The binder covered a mostly helical patch of a bacterial acyl carrier protein. The patch ran along the target's last helix and short C-terminal tail, and took in parts of the first helix and other neighbouring segments. Alanines and a tyrosine lay at its centre, with charged and polar residues around them.

Target sequence: MDVKESVKKIICEQLSVAEEDVVPEASFVDDLGADSLDLVEMIMAMEEAFDVSIADEDAEKIKTVQDAYAYIEAASN

The starting binder, an antibody Fv: VH: QVQLVQSGAEVKKPGASVKVSCKAFGYVFTLSVVHWVRQAPGQGLEWVGWIVPSIDVTRYAQKFQGRVTMTRDTSISTAYMELSRLRSDDTAVYYCARPEYSGGKAFESWGQGTMVTVSS VL: DIQMTQSPSSVSASVGDRVTIACQASQYIKIYLNWYQQRPGKAPQLLIYKASNLHSGVPSRFSGSGSGTDFTLTINSLQPEDFATYYCQQGRDQDLTFGGGTKLEIK

This is the structural model for those sequences.
């Protein structure tokens, strides 16, 4: 399973959204309806799934689906 | 088709800085990572670092901490690597590269390379 | 950092020969090992990703094997265009590293 597919699955599960809504340009808050708690839980789920530590500074920059894809691709393993 | 086109060769003196550009074509620049890899003449490949263009997050190899800065301009799909306080052993071809998506961090696409020569 | 050791550093061979190139990681990298071919004056080109997967367009005479710390690139029936330098690279760590390279020369 590639990084994009794994991240997309986490977003769908954590935010309770359909796969068709999880497009690269979608904003977690504005387009996918995430609140502050959803974002924290989503970041924690990504950290656990990819065995990565996401610094708070970096987490604050992850606003859209494509941000999550690119960051996890770079940082994970 | 993915293509990475780099800026031209540079000749610099020790102590100067160089900024190499890498313009991306054929993919959504903000969906991927840009890596920088260098190769001294007659020698092997050495990873310099990566940038996540969408959020301007970087990671540099320890050897280059404090001397390298990676930036980008997403409006023109271009990544940059600046290396400061140049010394003669920085003479190398500098490549930008794009990784593949399968999680192996293999470099699927490479720029043509930019020769940076540091001489007194 | 994970250190990558390639052997041999160079090899002389003839067209039609079978060549194997070894790559060893200083610590466990699972299957996250990639292979590149570099012809003189050119950028490296991906041959194999994740130990054994042929990149699109790579001839089937190339194959990769291994896991953990020990990996092998095999070229069956060398062709004239295969005389180049080969590099392994680990993708397990956030800090990526390459092997020192193996130069394959015409005998």

The structures and binding outcomes described here are all computed predictions, with no laboratory measurement behind them. Residues are numbered sequentially along each chain rather than by an antibody scheme, and those marked heavy or light belong to the binder. Each round mutated the working design, the best variant up to that point, and was judged against it.

## Round 1: heavy position 105

Changing heavy Lys105 to Asn, in CDR-H3, was predicted to leave the binder holding the target less tightly. The lysine had hydrogen-bonded to the backbone of target Ser76, just past the last helix. Asparagine is shorter and uncharged, so it may have served that spot poorly, although the variant could not be placed reliably. Lysine stayed.

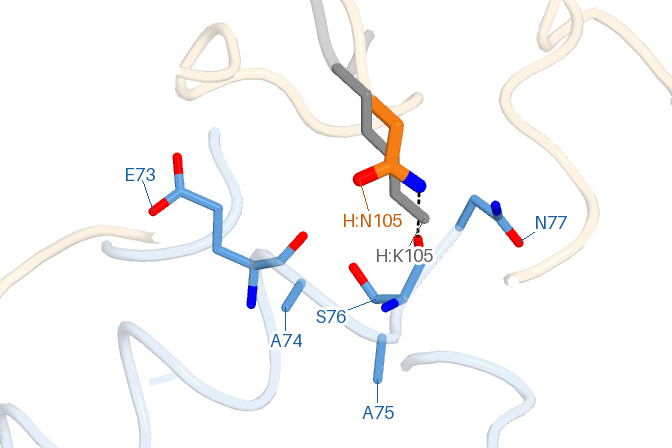
Heavy Lys105 to Asn beside target Glu73 through Asn77, with the old side chain gray, the new one orange and the target's residues blue. The close-ups each come from a single predicted structure, whose polar contacts are dashed; the text goes by what most predictions agree on, which may be fewer bonds.

## Round 2: heavy position 101

Heavy Tyr101 to Phe, also in CDR-H3, made for a far better predicted binder. Both rings rested against target Lys4 and Glu73, but the phenylalanine also formed a backbone-to-backbone hydrogen bond with target Val3. Removing the hydroxyl may have let the ring settle so that the main chains could meet. The mutation entered the working design.

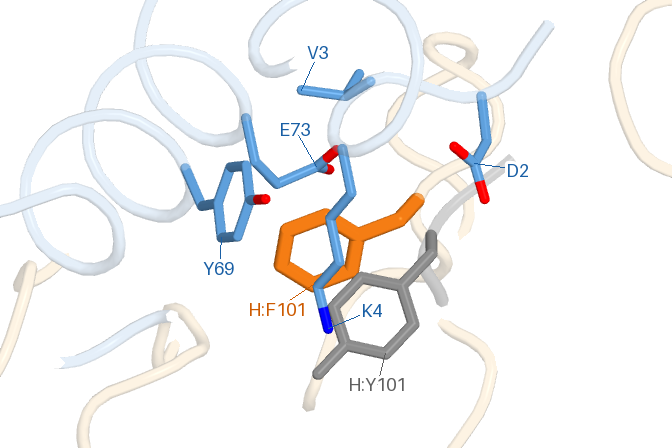
Heavy Tyr101 to Phe among target Val3, Lys4, Tyr69 and Glu73.

## Round 3: heavy position 33

With heavy Val33 changed to Ile in CDR-H1, what we saw was much looser computed binding. Valine had lain against target Ala70, Glu73 and Ala74. Isoleucine lost Ala70, while heavy Phe101 lost its hydrogen bond to target Val3 and its contact with target Lys4. An extra methyl group in a snug site probably shifted the neighbouring loop too. Valine was kept.

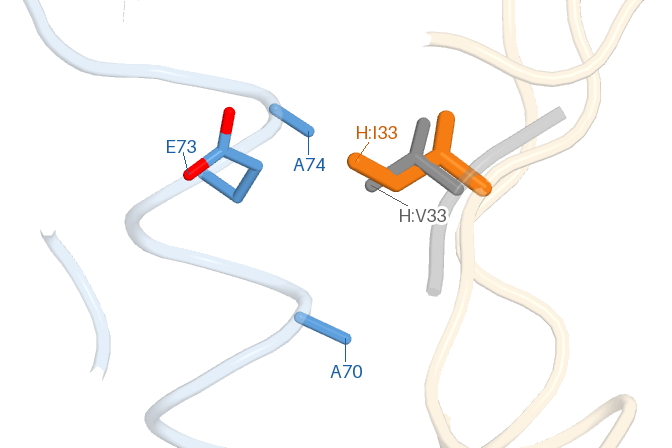
Heavy Val33 to Ile facing target Ala70, Glu73 and Ala74.

## Round 4: heavy positions 54 and 103, light position 94

In the variant combining heavy Ser54 to Lys, heavy Gly103 to Gln and light Gln94 to His, the modelled bond with the target was far weaker than in the working design. Heavy Ser54 had hydrogen-bonded to target Asp67, and light Gln94 to the backbone of target Ala75. Heavy Gly103 had only grazed the surface. With no dependable model of the new complex, the loss could not be assigned to any one mutation, and all were dropped.

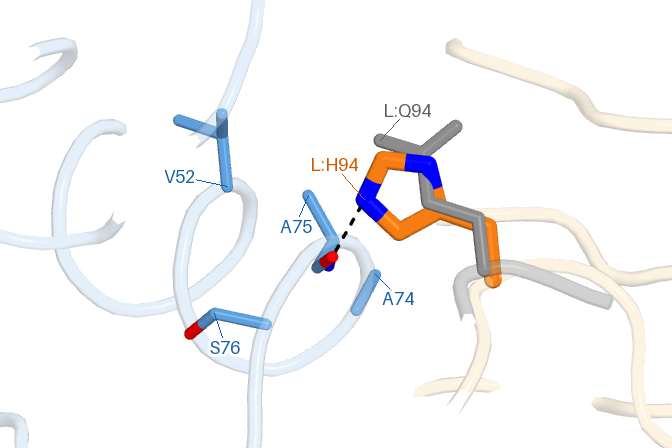
Light Gln94 to His near target Val52, Ala74, Ala75 and Ser76.

## Round 5: heavy position 54

Heavy Ser54 to Arg, in CDR-H2, was expected to leave the binder attached much less tightly. Arginine might seem a natural partner for target Asp67, but the small serine already hydrogen-bonded to it, and a long side chain may have had no room. The variant's position was too uncertain to confirm this. Serine remained.

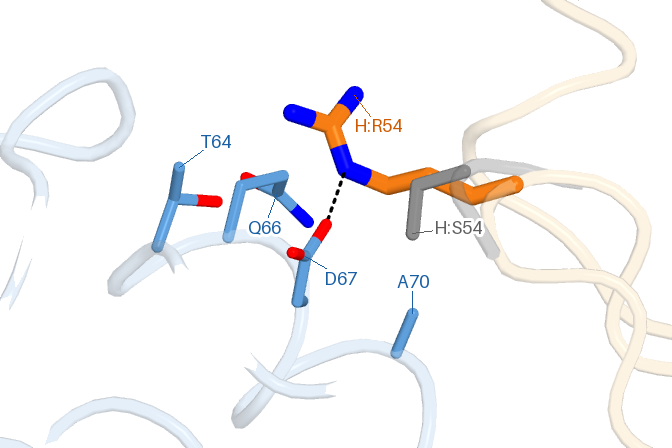
Heavy Ser54 to Arg beside target Thr64, Gln66, Asp67 and Ala70.

## Round 6: heavy positions 32 and 101, light position 32

Together, heavy Ser32 to Arg, heavy Phe101 to Leu and light Tyr32 to Trp made for a far worse predicted binder. The set removed the aromatic ring lying against target Lys4 and Glu73. It also added bulk where heavy Ser32 had skimmed target Ala70 and where light Tyr32 had met target Asn77. Any of these could have mattered, and no trustworthy structure emerged. None was retained.

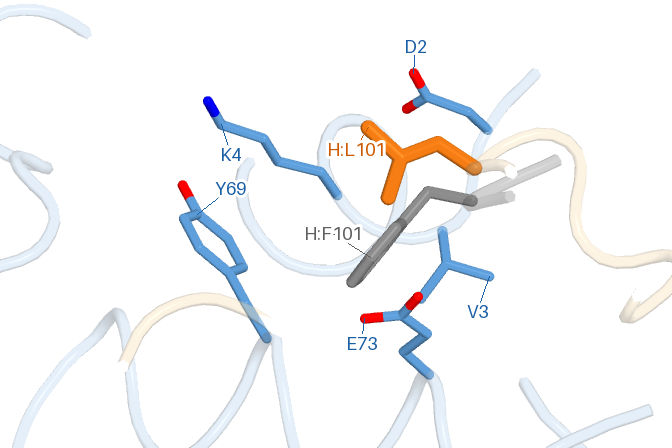
Heavy Phe101 to Leu among target Val3, Lys4, Tyr69 and Glu73.

## Round 7: heavy position 54

When heavy Ser54 became His, the result was much looser modelled binding. Serine's hydrogen bond to target Asp67 again gave way to a complex with no clear arrangement. Histidine is usually neutral and arginine positive, so their shared outcome pointed more to size than to charge. The working design was unchanged.

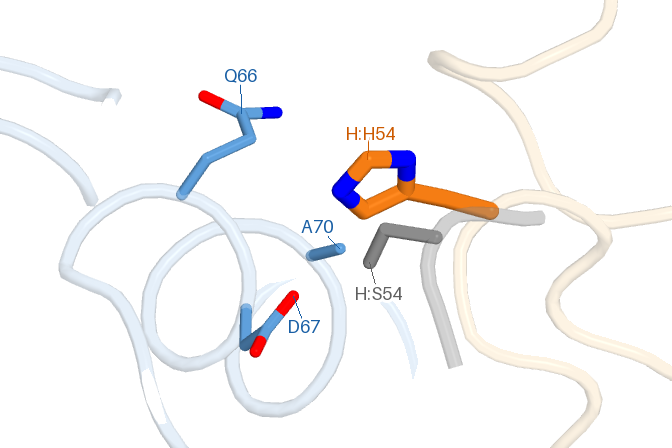
Heavy Ser54 to His next to target Gln66, Asp67 and Ala70.

## Round 8: heavy position 55

In the heavy Ile55 to Ala variant, predicted binding was far weaker than in the working design. This CDR-H2 isoleucine had nestled against target Lys61, Asp67 and Tyr71. Even charged residues offer carbon atoms for packing, and alanine was probably too short to reach them, though its placement was uncertain. Isoleucine was kept.

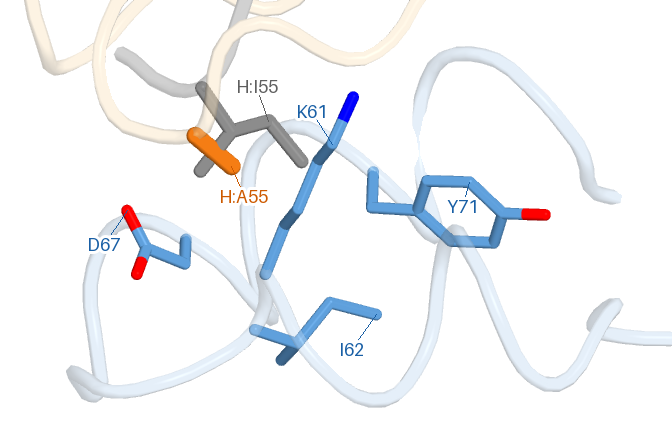
Heavy Ile55 to Ala with target Lys61, Ile62, Asp67 and Tyr71.

## Round 9: heavy positions 57, 101 and 105

Heavy Val57 to Trp, Phe101 to Lys and Lys105 to Tyr were together predicted to leave the binder gripping far less tightly. The valine had fitted against target Asp58, Lys61 and Tyr71, the phenylalanine against target Lys4 and Glu73, and the original lysine had bonded to the backbone of target Ala74 and Ser76. Crowding, repulsion from target Lys4 and lost hydrogen bonds were all plausible, but there was no reliable structure to check. The set was discarded.

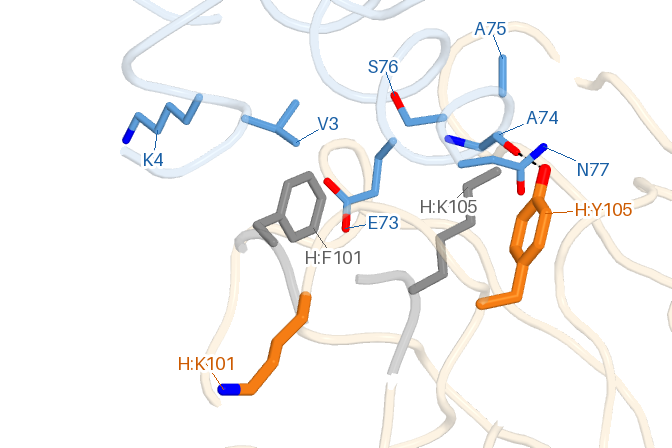
Heavy Lys105 to Tyr and Phe101 to Lys near target Val3, Lys4 and Glu73 through Asn77.

## Round 10: heavy position 52

Heavy Val52 to Ile, in CDR-H2, made for a better computed binder. Isoleucine kept valine's contacts with target Ala70 and Tyr71 and extended to Ala74, while heavy Phe101 gained contact with target Ala70. In exchange, heavy Val33 lost target Glu73, and heavy Ile55 and Val57 lost target Tyr71. Fuller coverage of the helix's nonpolar alanines apparently outweighed those losses, and the mutation was carried forward.

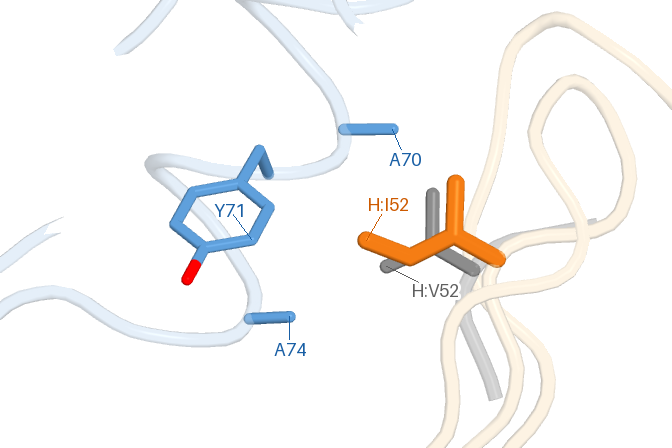
Heavy Val52 to Ile facing target Ala70, Tyr71 and Ala74.

## Round 11: heavy positions 30 and 100, light position 93

Introducing heavy Thr30 to Ser, heavy Glu100 to Asp and light Asp93 to Thr gave much tighter predicted binding. Before and after, heavy position 30 only brushed target Gln66, as light position 93 did target Asn77. Heavy Glu100 had scarcely met target Glu73, whereas the aspartate sat close to it, normally an unfavourable pairing of negative charges. Light Gln94 gained packing against target Ala75.

Removing a light-chain negative charge may have suited this acidic target, but the contacts did not explain so large a gain. All three mutations joined the working design, with no individual credit.

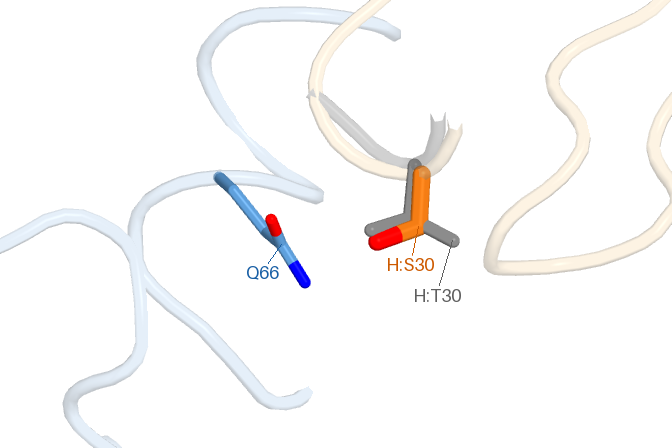
Heavy Thr30 to Ser beside target Gln66.

## Round 12: heavy position 105

With heavy Lys105 changed to Ser, the computed hold on the target was weaker than in the working design. The hydrogen bond to target Ser76 was replaced by one from the serine's backbone to target Glu73. Heavy Ser30 gained a bond to target Gln66, and heavy Leu31 gained contact with target Lys4 and Tyr69. These additions seemingly could not replace lysine's fit at the end of the helix, and lysine stayed.

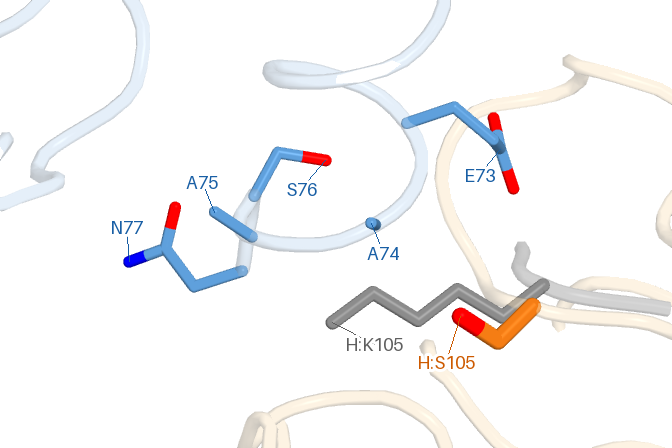
Heavy Lys105 to Ser alongside target Glu73 through Asn77.

## Round 13: heavy position 102

Heavy Ser102 to Asp, in CDR-H3, was expected to leave the binder less tightly bound. Serine had made only glancing contacts, whereas aspartate pressed against target Asp2 and Val3 and hydrogen-bonded with Val3 and Glu73. However, its charge lay near target Asp2 and Glu73, and among other shifts, heavy Phe101 lost its backbone bond to target Val3. Repulsion and loop rearrangement likely cost more than the new contacts returned. Serine was retained.

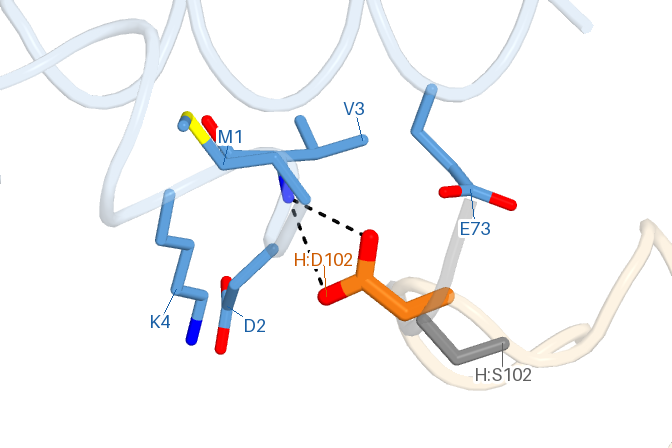
Heavy Ser102 to Asp near target Met1 through Lys4 and Glu73.

## Round 14: heavy position 105

Heavy Lys105 to Arg made for a worse predicted binder. Arginine preserved the positive charge and the hydrogen bond to target Ser76, and added bonds to the backbone of target Glu73 and Ala74. The contacts therefore did not account for the decline, though the broader side chain may have fitted less comfortably. Lysine remained.

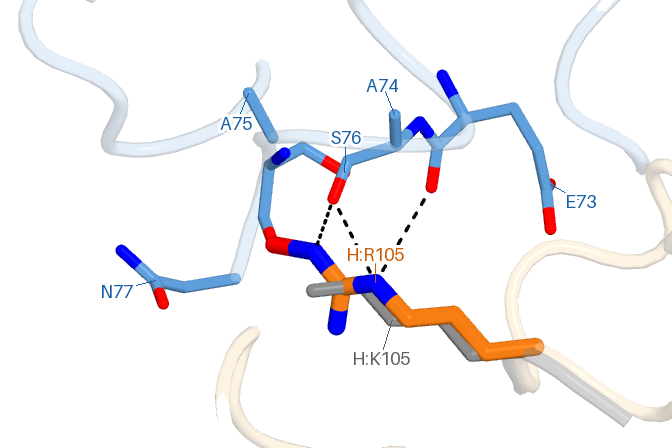
Heavy Lys105 to Arg beside target Glu73 through Asn77.

## Round 15: light position 93

When light Thr93 became His in CDR-L3, modelled binding held about steady. Threonine had lightly touched target Asn77, while histidine made no lasting contact. Neighbouring light Gln94 lost its hydrogen bond and packing with target Ala75, suggesting that this edge of the interface was forgiving. Without a clear gain, threonine stayed.

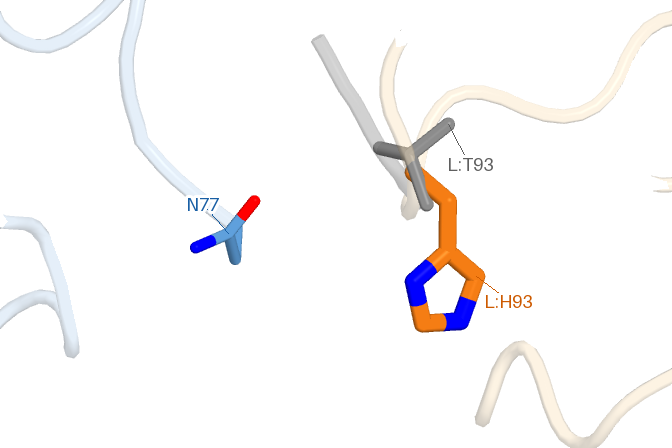
Light Thr93 to His near target Asn77.

## Round 16: heavy positions 31, 57 and 102

In the variant carrying heavy Leu31 to Ile, Val57 to Tyr and Ser102 to Gly, the predicted association was far weaker than in the working design. The leucine had leaned on target Pro24 and Gln66 and the valine on target Asp58, while the serine had skirted the target's N-terminus. Altered branching, added bulk or a floppier CDR-H3 could each have contributed, but the complex could not be modelled convincingly. None was adopted.

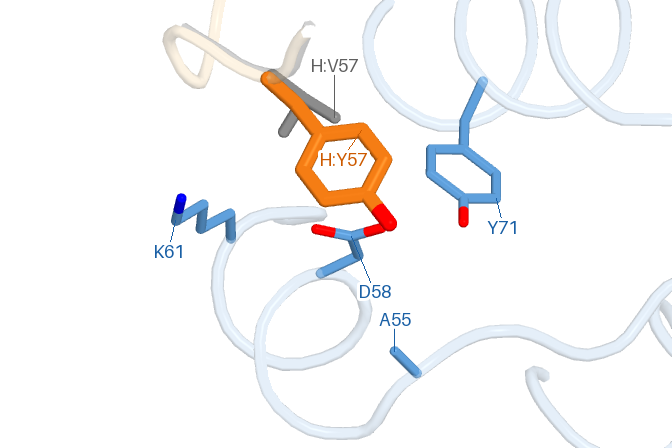
Heavy Val57 to Tyr, laid onto the earlier design's pose, near target Ala55, Asp58, Lys61 and Tyr71.

## Round 17: light position 94

Light Gln94 to Ile, in CDR-L3, was predicted to leave the binder holding on about as tightly. Isoleucine still packed against target Ala75 but gave up the hydrogen bond there. Its backbone bonded to target Asn77, which light Arg92 now also contacted. The trade appeared even, and glutamine was kept.

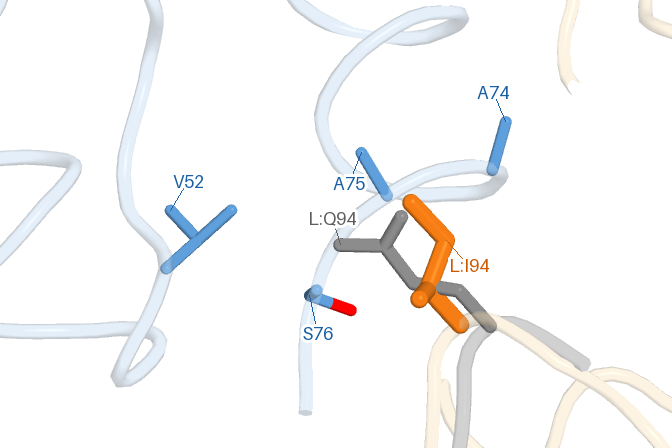
Light Gln94 to Ile with target Val52, Ala74, Ala75 and Ser76.

## The resulting design

The best design overall came from round 11, and its predicted binding was far better than that of the start. It carried heavy Thr30 to Ser, Val52 to Ile, Glu100 to Asp and Tyr101 to Phe, along with light Asp93 to Thr. Its interface was modelled with confidence.

Final sequence: VH: QVQLVQSGAEVKKPGASVKVSCKAFGYVFSLSVVHWVRQAPGQGLEWVGWIIPSIDVTRYAQKFQGRVTMTRDTSISTAYMELSRLRSDDTAVYYCARPDFSGGKAFESWGQGTMVTVSS VL: DIQMTQSPSSVSASVGDRVTIACQASQYIKIYLNWYQQRPGKAPQLLIYKASNLHSGVPSRFSGSGSGTDFTLTINSLQPEDFATYYCQQGRTQDLTFGGGTKLEIK

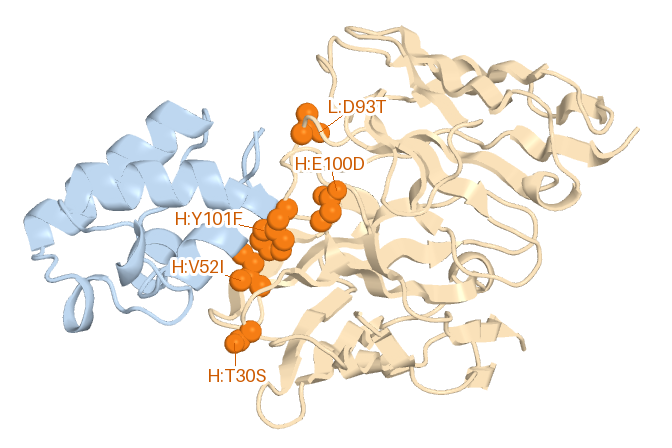
The whole final complex, with the target pale blue, the binder pale orange and the side chains that differ from the start as orange spheres.

Against this target, the predictions favoured closely fitted nonpolar side chains over Ala70, Tyr71 and Ala74 of the last helix, supplied by heavy Val33, Trp50 and Ile52. Size had to be judged site by site, since isoleucine beat valine at heavy position 52 but fell far behind it at 33. Heavy position 55 favoured isoleucine's bulk over alanine, and heavy position 101 favoured phenylalanine over tyrosine where it bridged the target's first and last helices.

Around that centre, the preferred polar contacts were a small serine at heavy position 54, bonding to target Asp67, and lysine specifically at heavy position 105, reaching the backbone of target Ser76. Heavy Ser30, heavy Asp100 and light Thr93 were supported only as a group, and light positions 93 and 94 tolerated the single mutations tried.

The predictions argued against larger residues at heavy positions 33 and 54, against replacing heavy Lys105 even with arginine, and against aspartate at heavy position 102, close to target Asp2 and Glu73. Aromatic residues at heavy position 57 and nonaromatic ones at 101 also warranted caution, though they were tested only alongside other mutations.